The Activator of Hsp90 ATPase homologue 1/2-like C-terminal domain-containing protein from Actinomycetes poses a problem of mixed chemistry. Its site sets aromatic and aliphatic side chains, which favor burial, beside carboxylates, which are costly to take out of water. A binder, here a nanobody, has to accommodate both. All structures and binding effects described are model predictions, and experiments might show otherwise.

Target sequence: MDEPLRPVGDRWALRFERRFAHPPEKVWRAITEPEHLSRWYPFPATELDPRVGGTIRFSDGESAELQAEITEFLPPKVFAFREYDEETGTHELRIELHPDDDGCRMVFTHTFADKTWAAQTETGWMHCLDALTRALDESV

Starting nanobody: QLQLVESGGGLVQAGGSMRLSCAASGSLDIIPMGWHRQAPGKQRELVAAIVDDDTKFDDSVKGRFTISRDNTKNTVYLQMNSLKVEDTAVYYCARFDPTLLRWLYWGQGTQVTVSS

Here is the predicted structure of the unmutated complex.
Amino acid sequence: MDEPLRPVGDRWALRFERRFAHPPEKVWRAITEPEHLSRWYPFPATELDPRVGGTIRFSDGESAELQAEITEFLPPKVFAFREYDEETGTHELRIELHPDDDGCRMVFTHTFADKTWAAQTETGWMHCLDALTRALDESV
Amino acid sequence: QLQLVESGGGLVQAGGSMRLSCAASGSLDIIPMGWHRQAPGKQRELVAAIVDDDTKFDDSVKGRFTISRDNTKNTVYLQMNSLKVEDTAVYYCARFDPTLLRWLYWGQGTQVTVSS
Repeated sequence: MDEPLRPVGDRWALRFERRFAHPPEKVWRAITEPEHLSRWYPFPATELDPRVGGTIRFSDGESAELQAEITEFLPPKVFAFREYDEETGTHELRIELHPDDDGCRMVFTHTFADKTWAAQTETGWMHCLDALTRALDESV
Repeated sequence: QLQLVESGGGLVQAGGSMRLSCAASGSLDIIPMGWHRQAPGKQRELVAAIVDDDTKFDDSVKGRFTISRDNTKNTVYLQMNSLKVEDTAVYYCARFDPTLLRWLYWGQGTQVTVSS
């Protein structure tokens, strides 16, 4: 069940829940391998160092580049990372995967400091998670 | 590849007006856009933002600046009135990614100089 914007300490969180007809191991590859991550994440991933303290690099091949630091990496159950922006602050993303019969239940949480754009953030993640579902359904 | 190109800057007397344009290489429909500025030795700051028809302004420019969008030209405008010397800066256009909560796809900037 998706949850509306909620306070978490001095920050804010959006929580999404999705069920996939795919096992946790397949979903894990879709969220941790750069070429698969790029099919649904809002910005293309080019590198991912799969360990706590590892870097994820995102690039559009032009002028925009982003980096994140992996904060949890427990395959195939928990993947979390943190991004920094001087204007919007720290962003934390955490993905939990739970086996669900022959499929997978995913909990996706985005925690951030400034709620100004929260409605648009929620809509954006809904679109991204729809793209994740399509990517999983299209892969063999 | 989204590209943003700012234009319309230059020299203007205090109290004057100037209109900046930000032309995009792709569609701007419903995309959050903003104008930022950076004075010498200072950090870049958001001046105005537009999402659909909703607009937001820094307190220092409220009542003097307006922001608008022409989706047929893929262009965002900043109309600056009652300009002050303190408005002197390089003005940048950028696209906001509300999912990542980041300003991305920055233009090269256009200089605005307000003389007394």

Numbering is sequential along each chain, without an antibody scheme. Every mutation is in the binder, and each variant is made from and compared with the template, the best design so far.

## Variant 1: T99N, L100N, L104I

T99N, L100N and L104I, all in CDR3, bring a large predicted loss. In the template, binder T99 lies against target P42, G124 and W125, L100 against target Y41, P42 and F43, and L104 against target F43 and L66. The variant cannot be placed reliably; two amides may suit this largely nonpolar surface poorly.

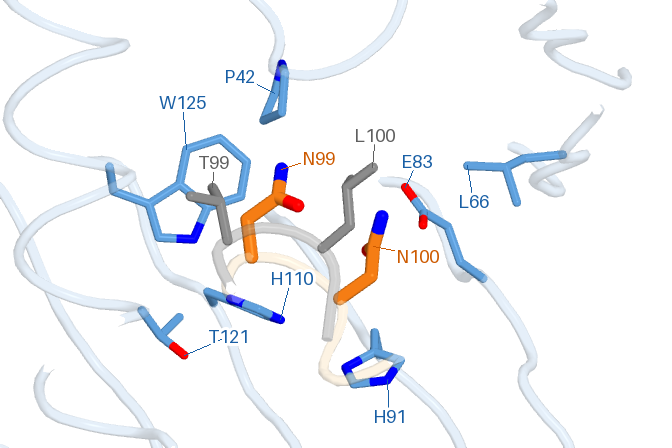
T99N and L100N laid onto the template's pose near target P42, H91 and W125, with old side chains gray, new ones orange and target residues blue. Here and below, any dashes link polar atoms that lie close in one sampled model; some don't hold up in repeat predictions, and the text doesn't count them.

## Variant 2: D97H, T99V

With D97H and T99V, predicted binding is improved, and this becomes the template. Valine keeps threonine's contacts with target P42, G124 and W125, while histidine, like aspartate, only grazes P42. Elsewhere, binder R44 gains a salt bridge to target E87. Shedding a hydroxyl or a charge beside nonpolar groups could explain the gain.

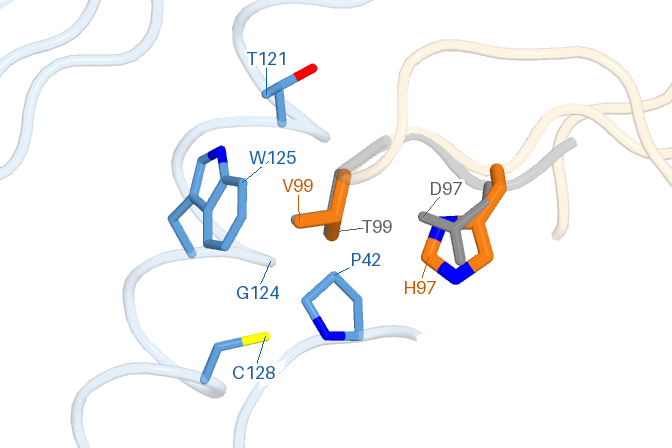
T99V and D97H near target P42, G124 and W125.

## Variant 3: F96E, W103R, L104D

The variant carrying F96E, W103R and L104D ranks far lower and has no dependable pose. Binder F96 rests on target W117 in the template, whereas the other two make only glancing contacts. Three new charges may disturb that packing or the shape of CDR3.

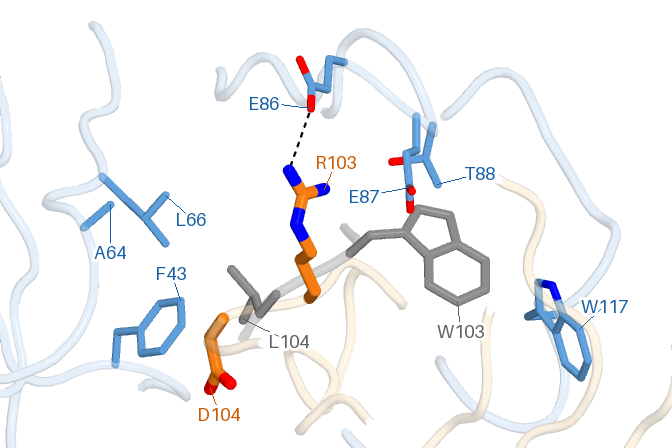
L104D and W103R near target F43, L66 and E87.

## Variant 4: K56F, F96L, P98E, R102K

Combining K56F, F96L, P98E and R102K makes the modelled interaction stronger, and all four are carried forward. In CDR2, position 56 trades a hydrogen bond to target T116 for packing on W117, a natural partner for phenylalanine. Lysine at 102 keeps arginine's salt bridge to target D85 and adds one to E83. Binder L96 still meets target W117, and E98 retains proline's contacts with target Q120 and T121. No single mutation can be credited.

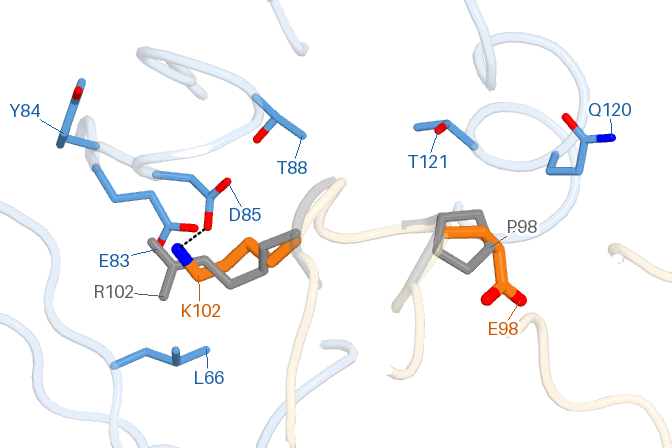
R102K and P98E near target E83, D85, Q120 and T121.

## Variant 5: A49W, V51S, L96W, K102L

Together, A49W, V51S, L96W and K102L are predicted to be very harmful. Both tryptophans touch target W117, as their predecessors do, but serine loses valine's hold on target W117 and Q120. Leucine at 102 remains against target L66 and D85 without lysine's salt bridges, probably leaving a covered carboxylate uncompensated.

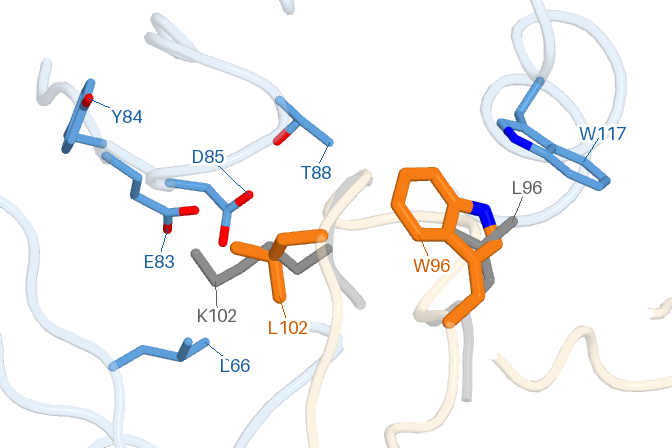
K102L and L96W near target E83, D85 and W117.

## Variant 6: K102N, Y105Q

K102N and Y105Q sharply reduce predicted binding. Asparagine offers target D85 a hydrogen bond in place of the salt bridges to E83 and D85. Glutamine meets target S63, whereas tyrosine reaches D60 and A64. The pose shifts and contacts with target W117 are lost, suggesting that neutral amides anchor this acidic region poorly.

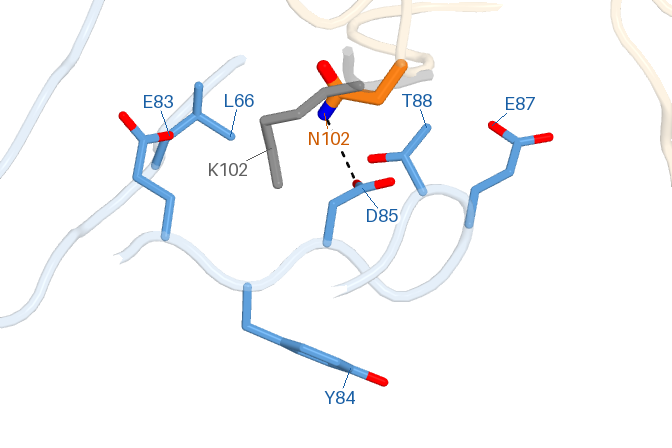
K102N near target L66, E83 and D85.

## Variant 7: F56M, L96I, E98T, V99L

After F56M, L96I, E98T and V99L, the modelled interaction is much weaker, with no trustworthy pose to explain why. In the template, positions 56 and 96 cover target W117, 98 meets target Q120 and T121, and 99 lies over target G124. Three of the replacements remain hydrophobic, so shape may matter.

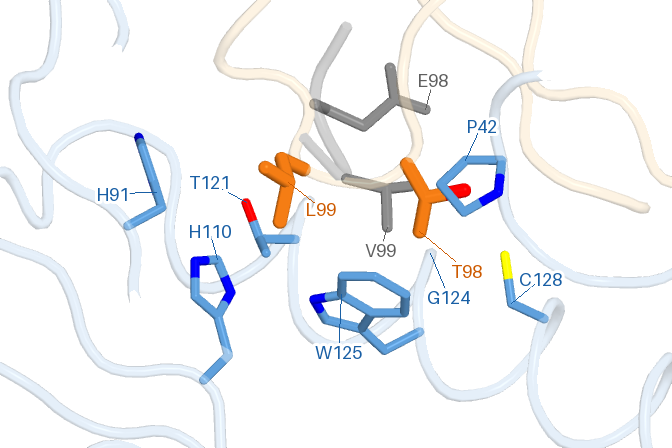
V99L and E98T near target T121, G124 and W125.

## Variant 8: P32N, V51I, D54E

P32N in CDR1, with V51I and D54E in CDR2, yields a predicted gain and the next template. Isoleucine keeps valine's contacts with target W117 and Q120, perhaps filling the space better. Binder E54 just reaches target Q120, and position 32 has no steady contact before or after. Binder framework residues also join in, L2 at target E62 and S63 and L46 at target W117, so the benefit may be indirect.

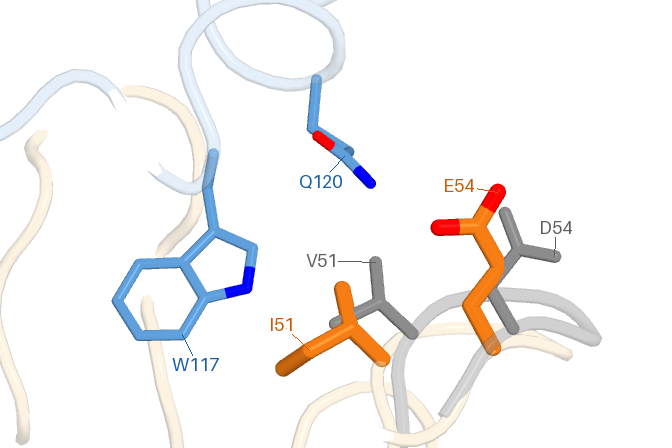
V51I and D54E near target W117 and Q120.

## Variant 9: L100N, W103Y

The pair L100N and W103Y ranks far lower. Position 100 leaves target Y41, P42 and F43 for H91, while position 103 keeps target E87 but loses W117. The binder shifts, plausibly because two nonpolar supports weaken at once.

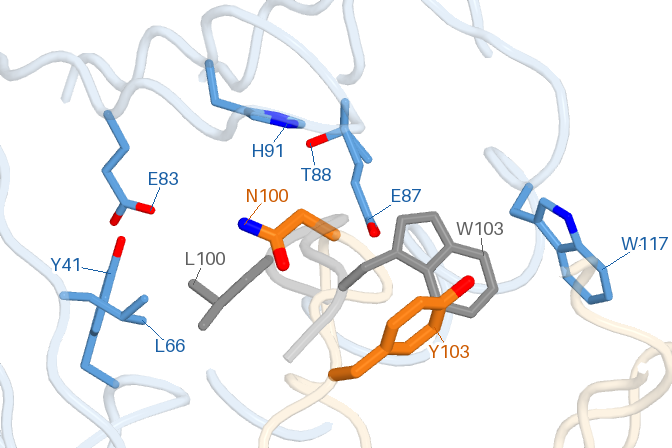
L100N and W103Y near target Y41, E87, H91 and W117.

## Variant 10: H97D, V99T, L101G, K102R

A large predicted loss follows H97D, V99T, L101G and K102R. Binder L101 nestles against target H91, F112 and T121, with a backbone hydrogen bond to T88; glycine barely brushes this pocket. Aspartate loses histidine's hydrogen bond to the target P42 backbone. Threonine preserves valine's packing and arginine still pairs with target D85, making the emptied pocket a likely cause.

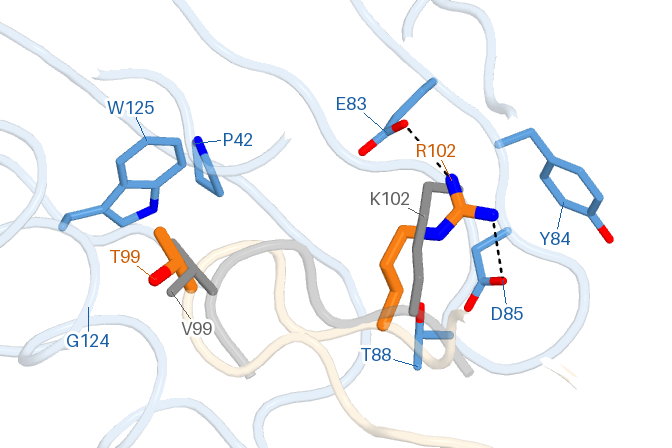
V99T and K102R near target P42, E83, D85 and W125.

## Variant 11: I31D, V99T

I31D and V99T leave predicted binding essentially unchanged, and the template stays. Neither side chain at CDR1 position 31 steadily touches the target. Threonine, similar to valine in shape, meets the same target P42, G124 and W125, so a hydroxyl appears tolerable here.

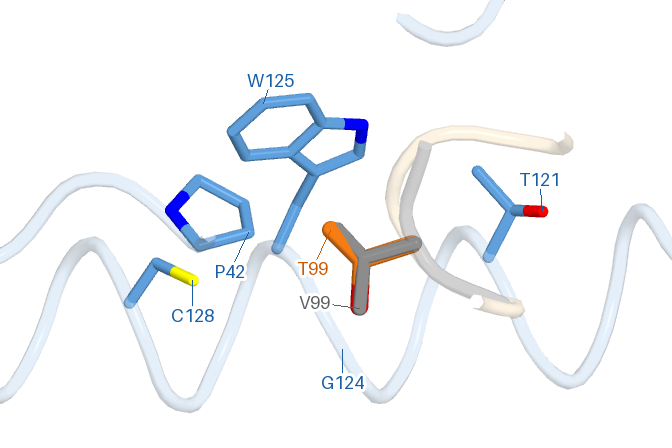
V99T near target P42, G124 and W125.

## Variant 12: I51M, W103L, Y105L

With I51M, W103L and Y105L, the modelled interaction gets weaker. Positions 51 and 103 both lose target W117, and leucine at 105 cannot supply tyrosine's hydrogen bond to target D60. The pose moves, suggesting that hydrophobicity alone does not replace these side chains.

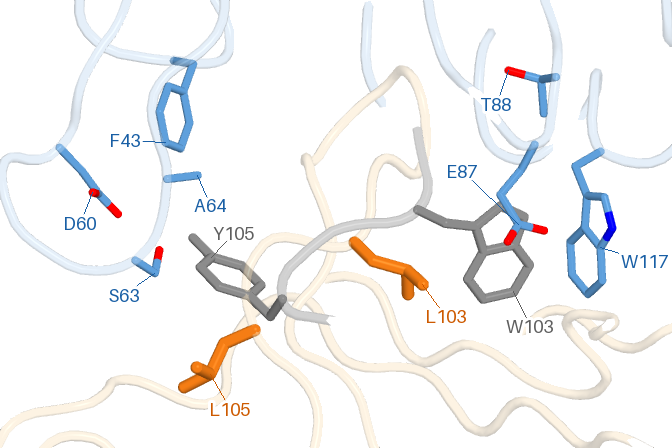
W103L and Y105L near target D60, E87 and W117.

## Variant 13: I51H, E98D, L101T, Y105F

I51H, E98D, L101T and Y105F are predicted to be severely harmful, and no reliable pose emerges. Judging from the template, threonine may underfill the pocket at target H91 and F112, while phenylalanine lacks a hydroxyl for target D60. The other two mutations alter side chains that lie against target Q120.

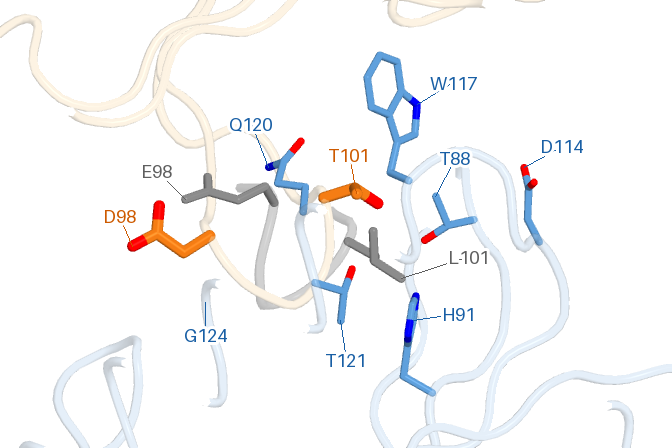
L101T and E98D near target H91, Q120 and T121.

## Variant 14: F56W, H97M, L101Y

Introducing F56W, H97M and L101Y greatly reduces predicted binding. Tyrosine still touches target H91 and F112 and adds hydrogen bonds to the W117 and A118 backbone. However, binder L100 loses target P42 and F43, position 56 loses target W117, and methionine forfeits histidine's hydrogen bond to target P42. The bulkier tyrosine may fit at its neighbors' expense.

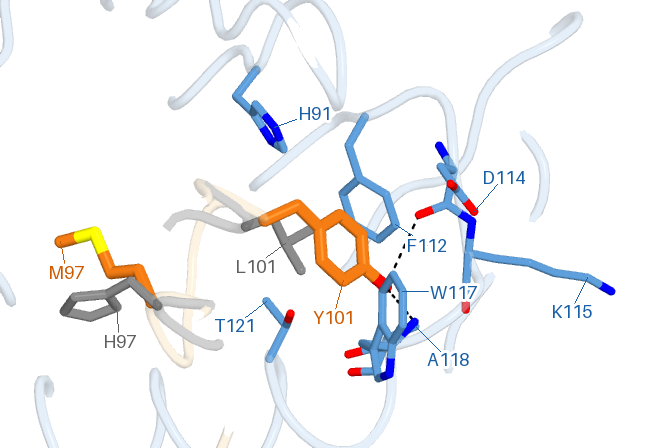
L101Y and H97M near target H91, F112, W117 and A118.

## Variant 15: E98L, V99N, L100I, L101R

The combination of E98L, V99N, L100I and L101R ranks much lower. Positions 98 and 99 keep most of their contacts, and arginine adds hydrogen bonds to target D114, T116 and T121. Position 100 abandons target Y41, P42 and F43 for L66 and E83. The new bonds probably cannot repay the lost packing and the burial of a charge.

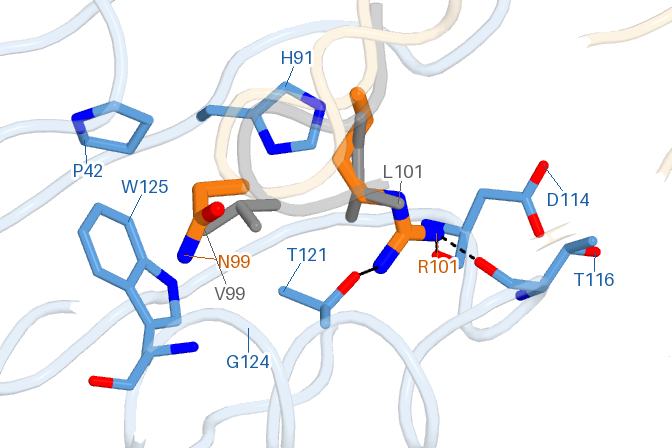
L101R and V99N near target D114, T116, T121 and W125.

## Variant 16: I51S, V99M, L100W, K102L

I51S, V99M, L100W and K102L produce a heavy predicted loss and leave the pose uncertain. Larger residues at 99 and 100 may crowd target P42, serine offers target W117 little surface, and leucine cannot form lysine's salt bridge to target D85.

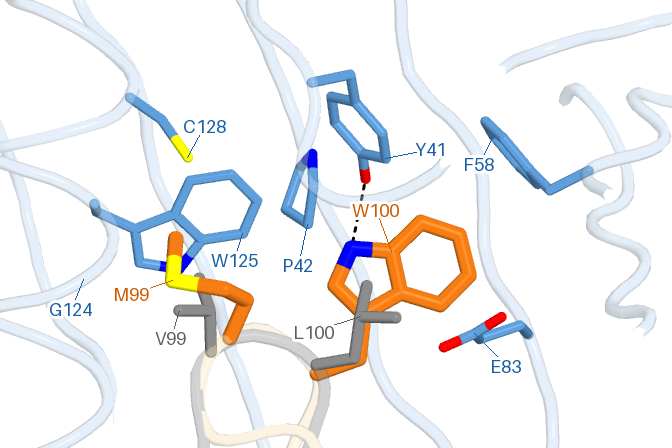
L100W and V99M near target Y41, P42 and W125.

## Variant 17: I51H, E98N, L100Y, W103V

With I51H, E98N, L100Y and W103V, the modelled interaction becomes far weaker. In a shifted pose, tyrosine lies against target H91 and H110, away from leucine's patch around P42. Positions 51 and 103 release target W117, and 98 loses its backbone hydrogen bond to target T121. Several supports seem to fail together.

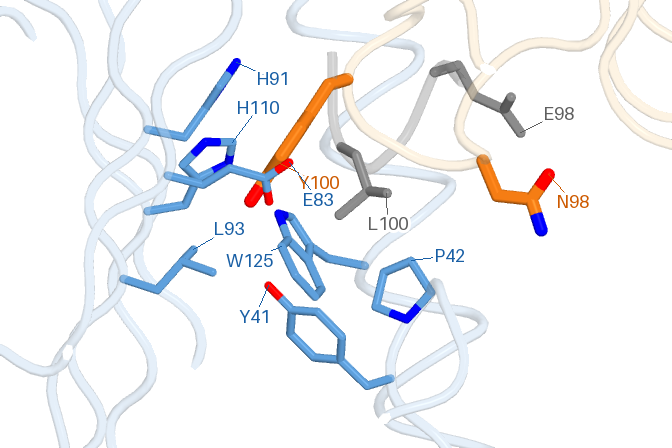
L100Y and E98N near target Y41, P42, H91 and H110.

## The resulting design

Variant 8 is the overall best and ranks far higher than the start. It carries P32N, V51I, D54E, K56F, F96L, D97H, P98E, T99V and R102K.

Final sequence: QLQLVESGGGLVQAGGSMRLSCAASGSLDIINMGWHRQAPGKQRELVAAIIDDETFFDDSVKGRFTISRDNTKNTVYLQMNSLKVEDTAVYYCARLHEVLLKWLYWGQGTQVTVSS

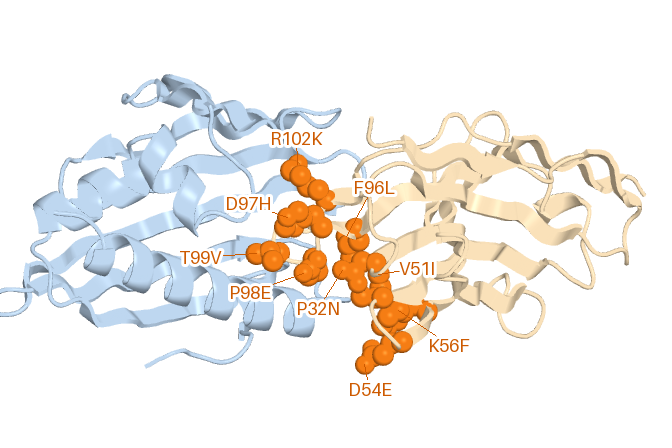
The final complex, with the target pale blue, the binder pale orange and side chains that differ from the start as orange spheres.

The predictions favor an interface carried by CDR3, although mutations come in groups and individual preferences remain inferences. Its center is a small branched residue, valine or threonine, at 99 over target G124 and W125, leucine at 100 on target Y41, P42 and F43, and leucine at 101 against target H91 and F112. Binder I51, F56, L96 and W103 surround target W117 with nonpolar surface. Polar groups find specific partners: histidine at 97 bonds to the target P42 backbone, a positive charge at 102 pairs with target D85, and tyrosine at 105 bonds to target D60.

The predictions disfavor variants that enlarge 99, replace either central leucine, neutralize 102 or strip the packing from target W117, even when new hydrogen bonds form in exchange.